Binder design review: a Flavobacteriaceae lipocalin-like protein

The target is a lipocalin-like domain-containing protein from Flavobacteriaceae.

Target sequence: MTYCQSSKTYLELIDDAKTKKSAEQIEKLIIGTWEFEKLTDSNGKTISEITHFINDTITANEVIWRPSMRIEKNGTYELIGCDNPDNCESGKWEYDREFKLFRMTYDKPRYNVPIDKLAPGLLEQLRESGSLIEFTKNEIEFAEITQTELKVFELLESDGTEFKYNLIVYRKK

Starting minibinder: MSEIEDYQVELNGRTYDLEINFTEGDPYAILQIGKHRLARIDFLDLDVAESFAANLESDGVRNILIDLVNR

Predicted complex (target, then binder):
């Protein structure tokens, strides 16, 4: 587990804004289906568009959308609306009481290369050299959670000189 | 003459669809996962769009797309 170091770290930035609810309260409140409602800045102002000025010849406009989440009492989760089995995400959830974060561990790990298309010898070489990177989980932190509303931090990072965040707002159905 | 080309890109274990419209004067791409649009990418001109499409396997283009999906 690695932390970014700067004039004000991400952890320091969100520490005062994190929910004060106990792990026990969070574990009861999280159960259900959370539909994406909106994205806001750290002050709660709705963000309706994000423009990326990639370079002088390419600009991109991000669609403001995040997948909905179904969180089950039996310790499983599923992203709703997966149309492609290779992009469907499901797995196990837990609330880490020590680090106060919500951990979603994938049923099917992901890799930085398409391992199903590599010759077996190449895959083994990548593994042995440390060039094979495995993605197994997503860890998120809560700004607020109630019976009907969930706010999740989304890091907006500039070139390491300043850390900002947005809030993903979900509504429980 | 407008030409639409469809591409698939795999970024860190997820498969995305990229539809590039080679419209003179207004070339653009739509990045999607399944049926969900994630971004619209606007190119300065057809030469930029063609270069982008020709280099989808390059680190430069892949990093642009990864930053847009940031997941």
């Amino acid at each position: 587990m690695t932390y970014c170091q700067s004039s004000k770290t991400y952890l320091e930035l969100i520490d005062d804004a994190k929910t004060k609810k106990s792990a026990e309260q969070i574990e009861k409140l999280i159960i259900g289906t959370w539909e994406f409602e909106k994205l806001t800045d750290s002050n709660g102002k709705t963000i309706s568009e994000i423009t990326h000025f990639i370079n002088d010849t390419i600009t991109a406009n991000e669609v403001i959308w995040r997948p909905s989440m179904r969180i089950e009492k039996n310790g499983t989760y599923e992203l709703i609306g997966c149309d492609n089995p290779d992009n469907c995400e499901s797995g196990k959830w837990e609330y880490d009481r020590e680090f106060k974060l919500f951990r979603m561990t994938y049923d099917k790990p992901r890799y930085n290369v398409p391992i199903d298309k590599l010759a077996p010898g190449l895959l083994e070489q990548l593994r042995e050299s440390g060039s094979l990177i495995e993605f197994t989980k997503n860890e998120i932190e809560f700004a607020e959670i109630t019976q009907t509303e969930l706010k999740v931090f989304e890091l907006l990072e500039s070139d390491g000189t300043e850390f900002k965040y947005n809030l993903i707002v979900y509504r429980k159905k | 003459m407008s030409e639409i080309e469809d591409y698939q890109v795999e970024l860190n274990g997820r498969t995305y669809d990229l539809e590039i419209n080679f419209t003179e004067g207004d070339p653009y791409a739509i990045l999607q996962i399944g049926k969900h649009r994630l971004a619209r990418i606007d190119f300065l001109d057809l030469d930029v769009a063609e270069s982008f499409a020709a280099n989808l396997e390059s680190d430069g283009v892949r990093n642009i797309l990864i930053d847009l999906v940031n997941r």

All structures and binding outcomes here are computed from modeled complexes, and none is measured.

Step 1. Asn12→Phe + His36→Arg alters a binder loop residue resting on target Phe135 and a fourth-strand residue against target Trp65. In the models, the pair appears to boost binding, and it becomes the parent sequence. The binder shifts away from target Glu89, Tyr111 and Pro114. Phe12 settles on target Asp83 and Asn84, Arg36 forms a salt bridge with Asp83, and binder Tyr16 and Asn70 gain hydrogen bonds nearby. Gathering around this acidic loop probably helps, though neither change can be credited alone.

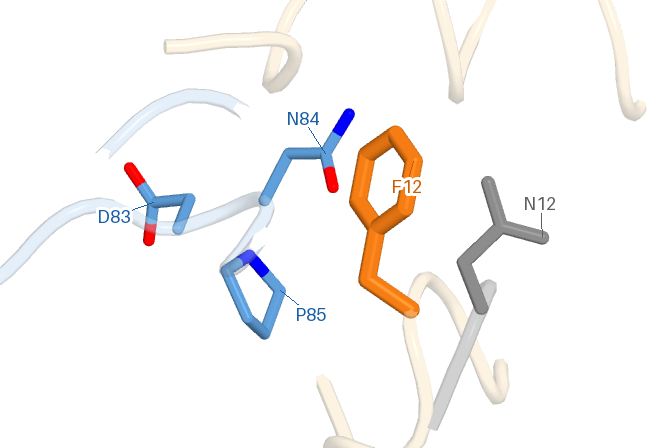
Asn12→Phe by target Asp83, Asn84 and Pro85, with the old binder overlaid on the new pose (old side chain gray, new orange, target residues blue). Dashes in these pictures mark polar contacts in a single prediction; a bond that most other predictions lack is treated as absent in the text.

Step 2. Glu5→Arg + Arg71→Asn changes a first-strand residue with no lasting target contact and the binder's last residue, which touches target Trp65 and pairs with Glu62. Predicted binding is on par with the parent sequence, which stays. Asn71 loses the salt bridge but keeps its backbone bonds to target Asp83 and Asn84 and adds a hydrogen bond to Asp83, perhaps an even trade.

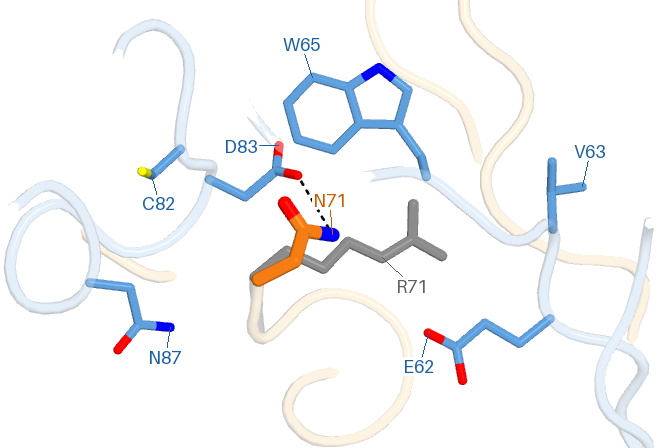
Arg71→Asn near target Glu62, Trp65 and Asp83.

Step 3. Ser2→Ala + Phe12→Tyr involves a residue off the interface and the ring lying on target Asp83 and Asn84. With both in place, the binder is predicted to match the parent sequence, and neither is kept. Tyr12 covers the same residues, so its hydroxyl seems to add little here.

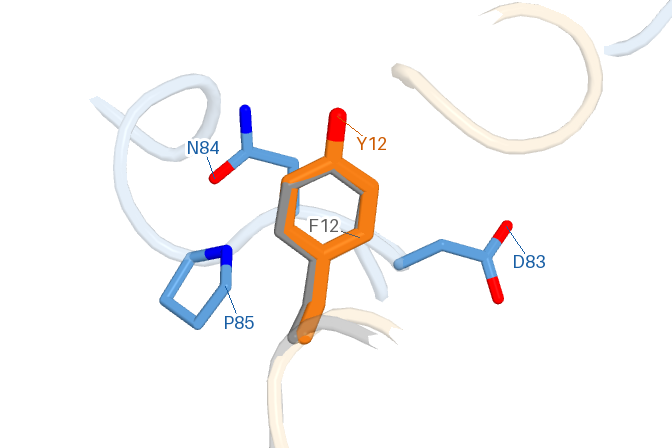
Phe12→Tyr beside target Asp83, Asn84 and Pro85.

Step 4. Arg37→Leu + Leu38→Met sits in the binder's fourth strand, where Arg37 grazes target Val63 and Leu38 bonds to it backbone to backbone. Predicted affinity is similar, so the parent sequence stands. Leu37 leans on Val63 and Met38 keeps the pairing, as expected of a main-chain interaction.

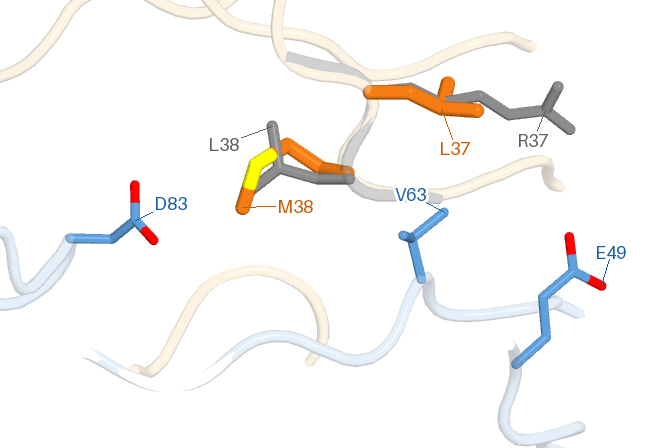
Arg37→Leu + Leu38→Met with target Glu49, Val63 and Asp83.

Step 5. Phe12→Met + Arg36→Lys replaces the ring on target Asp83 and Asn84 and the arginine paired with Asp83. The changes appear to compromise modeled binding severely and are dropped. Lys36 still makes the salt bridge, but Met12 touches only Asn84, and binder Tyr16 loses its hydrogen bond to Asp83. Charge alone seems insufficient: the flat ring, arginine's broader hydrogen bonding or both may matter.

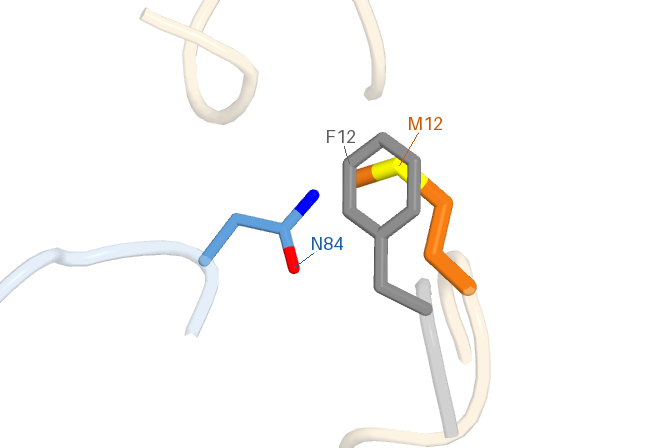
Phe12→Met by target Asn84, with the old binder overlaid on the new pose.

Step 6. Phe12→Tyr + Leu38→Val + Arg71→Asn alters the ring on target Asp83 and Asn84, the residue paired with Val63, and the terminal partner of Glu62. Binding is predicted to be stronger, and this becomes the parent sequence. Tyr12 also reaches target Pro85, Val38 keeps the strand pairing, and Asn71 holds its backbone bonds to Asp83 and Asn84. Binder Arg37, Leu68 and Val69 gain contact with target Val63, His52 and Asp83, respectively. Tyr12 and Asn71 each appeared in neutral variants, so valine's preference for strands may contribute, but so may the combination.

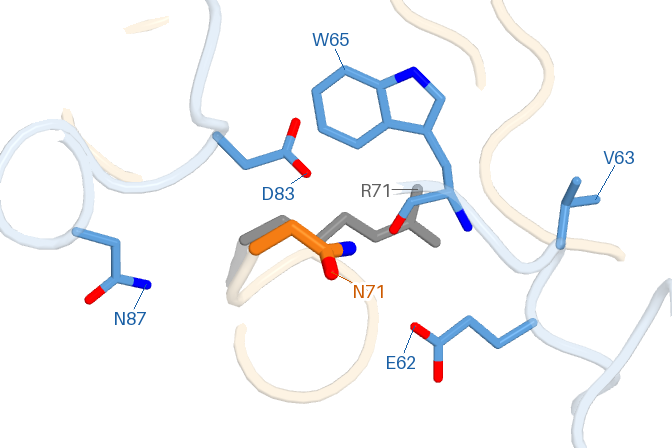
Arg71→Asn near target Glu62, Trp65 and Asp83.

Step 7. Arg14→Ala + Tyr16→Phe changes two second-strand residues: Arg14 bonds to the target Cys82 backbone and pairs with Asp83, while Tyr16 hydrogen-bonds to Asp83. The variant is predicted to underperform the parent sequence and is set aside. Ala14 makes no lasting contact, Phe16 only rests against Asp83, and binder Asn71 loses part of its hold. Stripping polar partners from the acidic loop is the likely cost.

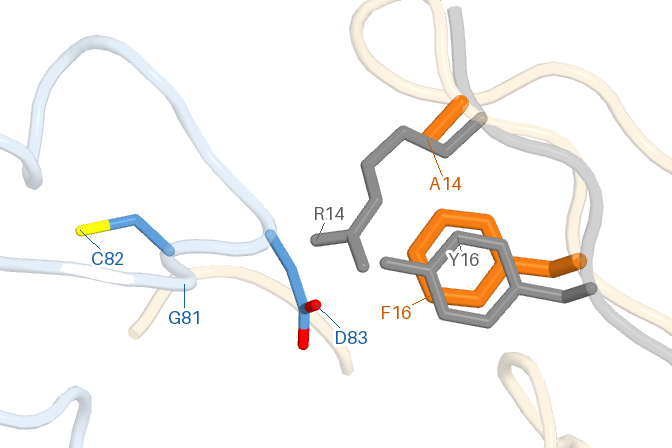
Arg14→Ala + Tyr16→Phe facing target Gly81, Cys82 and Asp83.

Step 8. Met1→Gly + Ile33→Arg + Leu44→Lys covers the free N-terminus, a third-strand residue grazing target Asp83, and a loop residue backbone-bonded to target Thr57. Predicted affinity is about the same, and the parent sequence remains. Lys44 preserves the Thr57 contacts. Arg33 bonds to the target Gly81 and Cys82 backbone and pairs with Asp83, but binder Arg14 loses its own salt bridge, suggesting that one arginine merely replaces the other.

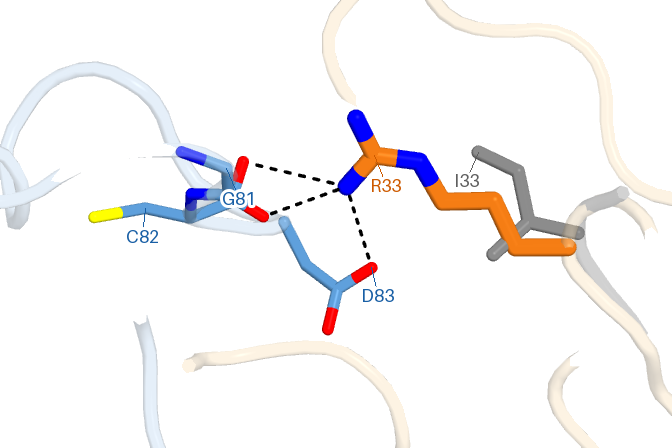
Ile33→Arg beside target Gly81, Cys82 and Asp83.

Step 9. Phe43→His + Leu68→Tyr + Asn71→Leu alters a fourth-strand residue brushing target Thr57 and Ile58, a second-helix residue on His52 and Ala60, and the terminus bonded to Asp83 and Asn84. Together they appear to weaken modeled binding sharply and are not kept. His43 touches Thr57, Tyr68 moves to target Ile54, and Leu71 loses the backbone bonds. Binder Leu44 also unpairs from Thr57, so the interface seems to loosen at both ends.

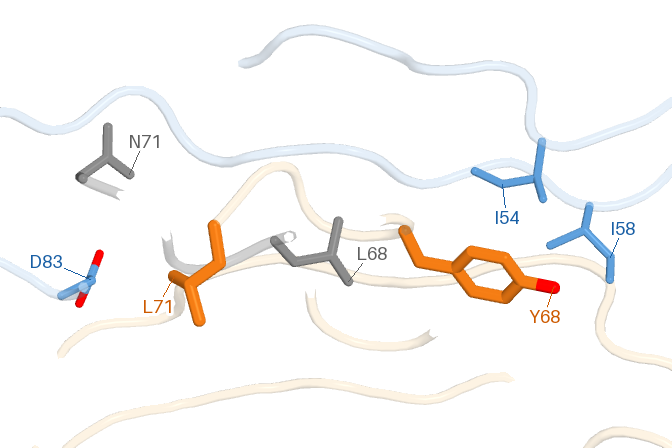
Leu68→Tyr + Asn71→Leu with target Ile54, Ile58 and Asp83, the old binder overlaid on the new pose.

Step 10. Tyr12→Leu + Arg36→Phe replaces the ring spanning target Asp83 to Pro85 and the arginine touching Trp65 and Asp83. Predicted binding is far weaker than that of the parent sequence, which is retained. Phe36 rests on target Trp65 and Gly81 but cannot form a salt bridge. The binder shifts, putting Leu12 on target Arg110 and Phe135 and pulling Arg14 off Asp83. The pose resembles the starting one, probably because the hold on the acidic loop is lost.

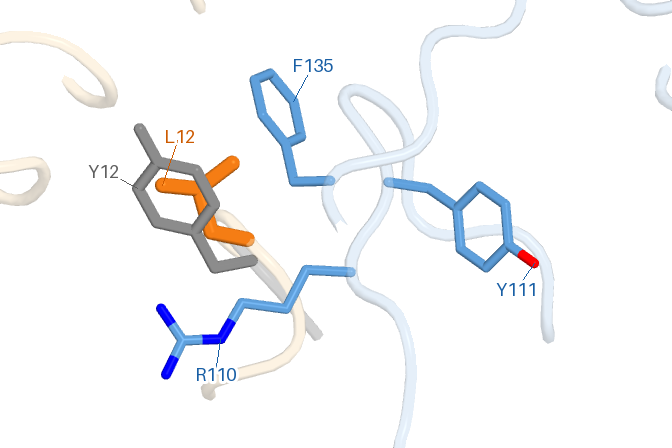
Tyr12→Leu by target Arg110, Tyr111 and Phe135, with the old binder overlaid on the new pose.

Step 11. Tyr12→Phe + Ala39→Arg changes that same ring and a small fourth-strand residue skimming target Asn61, Glu62 and Val63. The variant is predicted to fall far below the parent sequence and is discarded. Its placement is too uncertain to read contacts from. Phe12 was tolerated earlier, so a bulky Arg39 crowding the paired strands is the likelier cause.

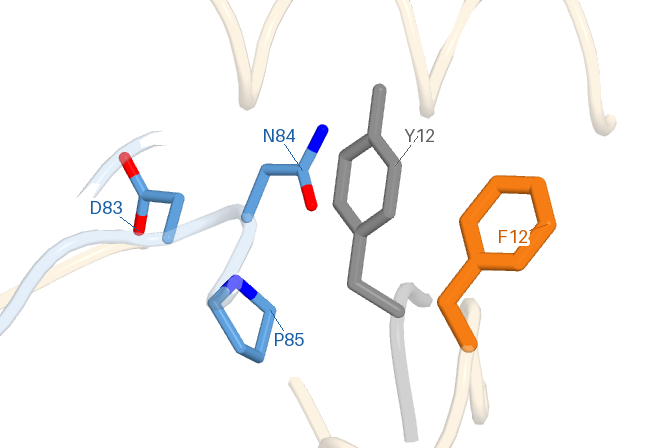
Tyr12→Phe by target Asp83, Asn84 and Pro85, with the variant overlaid on the earlier pose.

Step 12. Arg14→Lys + Leu44→Lys affects the binder's links to target Cys82 and Asp83 and to Thr57. Predicted affinity is comparable, leaving the parent sequence in place. Lys14 bonds to the backbone of Cys82 and Asp83 without a salt bridge, and Lys44 keeps the Thr57 contacts. A positively charged hydrogen-bond donor seems enough at position 14.

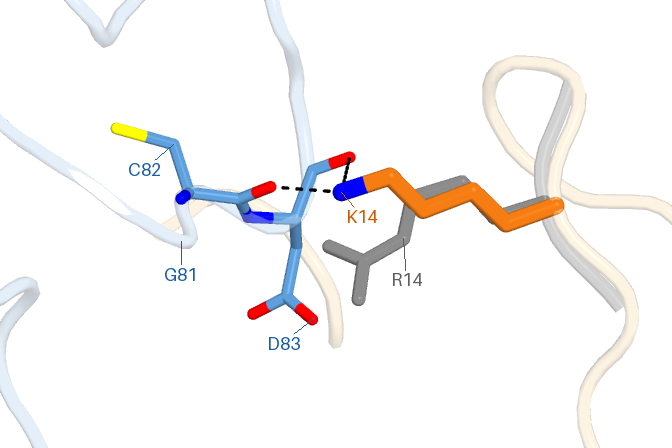
Arg14→Lys facing target Gly81, Cys82 and Asp83.

Step 13. Arg14→Lys + Tyr16→Phe + Arg62→Gln alters two partners of target Asp83 and a second-helix residue away from the target. The set appears neutral in the models and is not adopted. Lys14 holds the target Cys82 backbone, while Phe16 touches Asp83 without a hydrogen bond. The hydroxyl thus looks dispensable, pointing to Ala14 as the main liability in step 7.

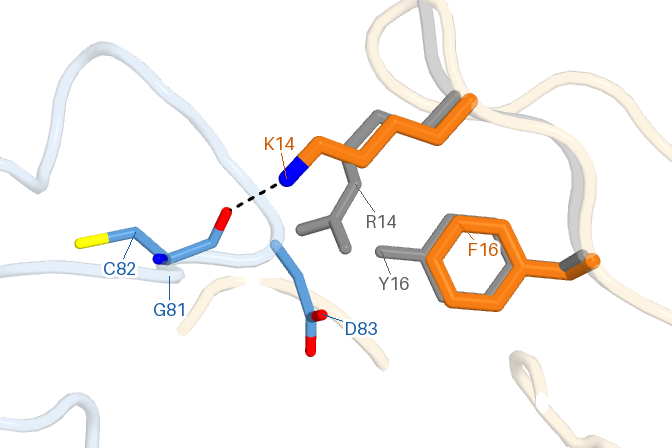
Arg14→Lys + Tyr16→Phe facing target Gly81, Cys82 and Asp83.

Step 14. Arg36→His + Ile41→Leu + Leu44→Lys changes the arginine on target Trp65 and Asp83, a fourth-strand residue grazing Ile58 to Ala60, and the partner of Thr57. Predicted binding is much weaker, so the parent sequence stands. His36 keeps Trp65 and bonds to the target Gly81 backbone, but the salt bridge is gone and binder Tyr12 swings toward target Phe135. Lys44 was tolerated before and Leu41 still makes only light contact, making the loss of Arg36 the leading suspect.

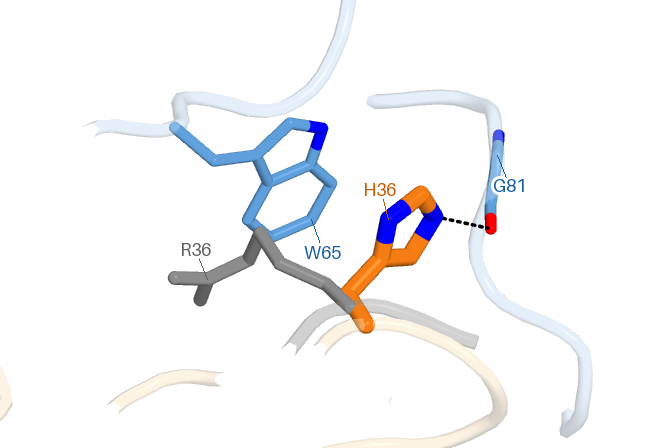
Arg36→His by target Trp65 and Gly81, with the old binder overlaid on the new pose.

Step 15. Arg14→Lys + Ile41→Val + Asp42→Ser involves the partner of target Cys82 and Asp83 and two fourth-strand residues, one grazing Ile58 to Ala60 and one backbone-bonded to Thr59. The binder is predicted to equal the parent sequence, which carries on. Lys14 keeps the Cys82 bond, Val41 stays in light contact and Ser42 preserves the pairing, consistent with this stretch binding mainly through its backbone.

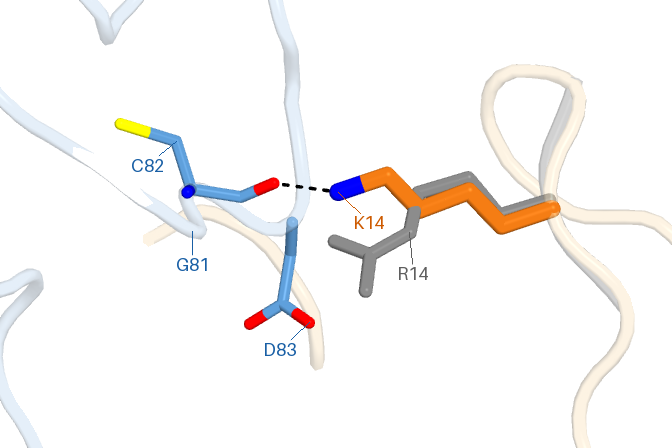
Arg14→Lys beside target Gly81, Cys82 and Asp83.

Step 16. Ile33→Arg + Lys35→Asp changes the residue grazing target Asp83 and a loop residue with no lasting contact. Predicted affinity is similar, and neither change is kept. Asp35 stays off the target, while Arg33 again bonds to target Gly81 and Cys82 and takes over binder Arg14's salt bridge. Asp83 may already have all the positive partners it can use.

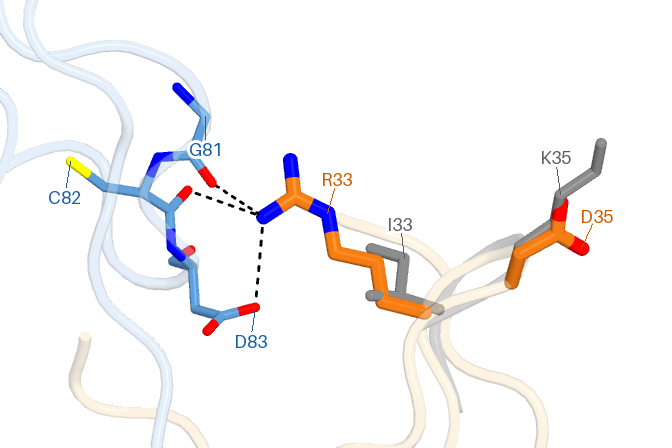
Ile33→Arg + Lys35→Asp near target Gly81, Cys82 and Asp83.

Step 17. Arg36→Lys + Val38→Ser + Ala39→Ser alters fourth-strand residues that contact target Trp65 and Asp83, pair with Val63, and skim Asn61 to Val63. The changes appear to damage modeled binding badly and are dropped. No reliable pose emerges, so contacts cannot explain the loss. Lys36 also featured in step 5, and the serines may destabilize the strand.

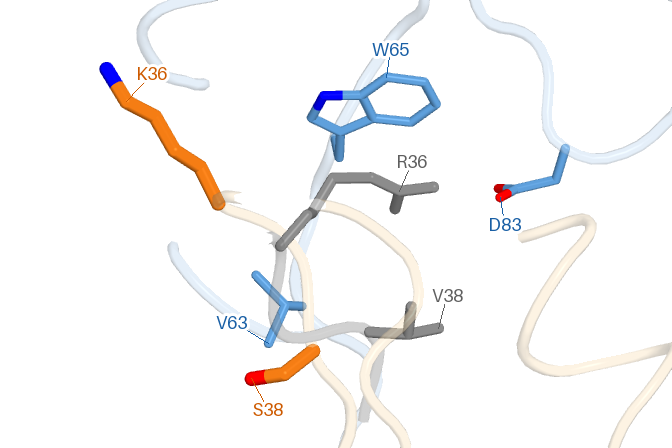
Arg36→Lys + Val38→Ser by target Val63, Trp65 and Asp83, with the variant overlaid on the earlier pose.

Step 18. Arg14→Gln + Arg36→Trp + Asn70→Ser replaces both arginines paired with target Asp83 and a tail residue hydrogen-bonded to Asn84 and Asn87. Predicted binding is far below that of the parent sequence, which stays. Trp36 contacts target Trp65 and Gly81, Gln14 moves to target Arg110, and Ser70 loses contact. The binder again slides toward target Pro114 and Phe135, plausibly because so few polar links to the acidic loop survive.

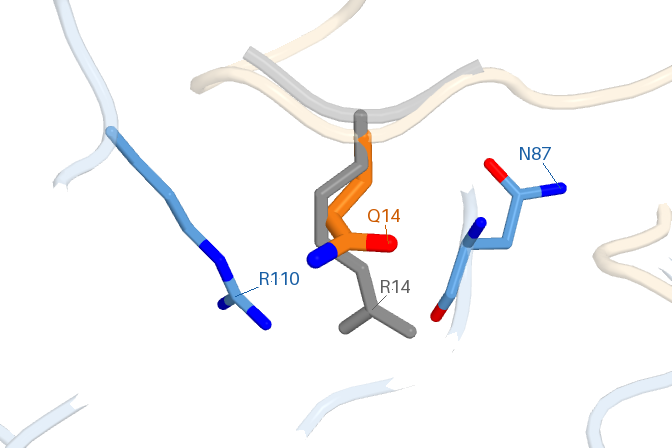
Arg14→Gln by target Asn87 and Arg110, with the old binder overlaid on the new pose.

The best design is that of step 6, carrying Asn12→Tyr + His36→Arg + Leu38→Val + Arg71→Asn relative to the start. It is predicted to bind far better than the starting design, with a confidently modeled interface.

Final sequence: MSEIEDYQVELYGRTYDLEINFTEGDPYAILQIGKRRVARIDFLDLDVAESFAANLESDGVRNILIDLVNN

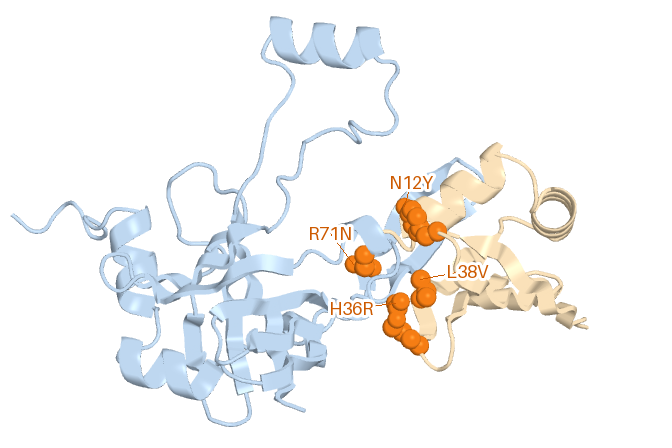
The final complex, with the target pale blue, the binder pale orange and side chains that differ from the start as orange spheres.

The predictions favor a binder that pairs a strand with the target and surrounds its Asp83 loop. Binder positions 38, 40, 42 and 44 bond backbone to backbone with target Val63, Asn61, Thr59 and Thr57, and several side chains are tolerated along this stretch. Hydrophobic binder residues Val48, Phe52, Ile64 and Leu68 cover target Ile58, Ile54, His52 and Ala60. At the loop, the models favor an aromatic ring at binder position 12, arginine or lysine at 14, tyrosine or phenylalanine at 16, and arginine at 36, with Asn70 and Asn71 bonding to target Asp83, Asn84 and Asn87.

The clearest thing to avoid is replacing Arg36: every variant that does so is predicted to bind far worse, even with lysine, although each also carries other changes. With the same caveat, the predictions disfavor nonaromatic residues at 12, uncharged ones at 14, departures from alanine at 39, and the combination of His43, Tyr68 and Leu71. An extra arginine at 33 brings no predicted gain.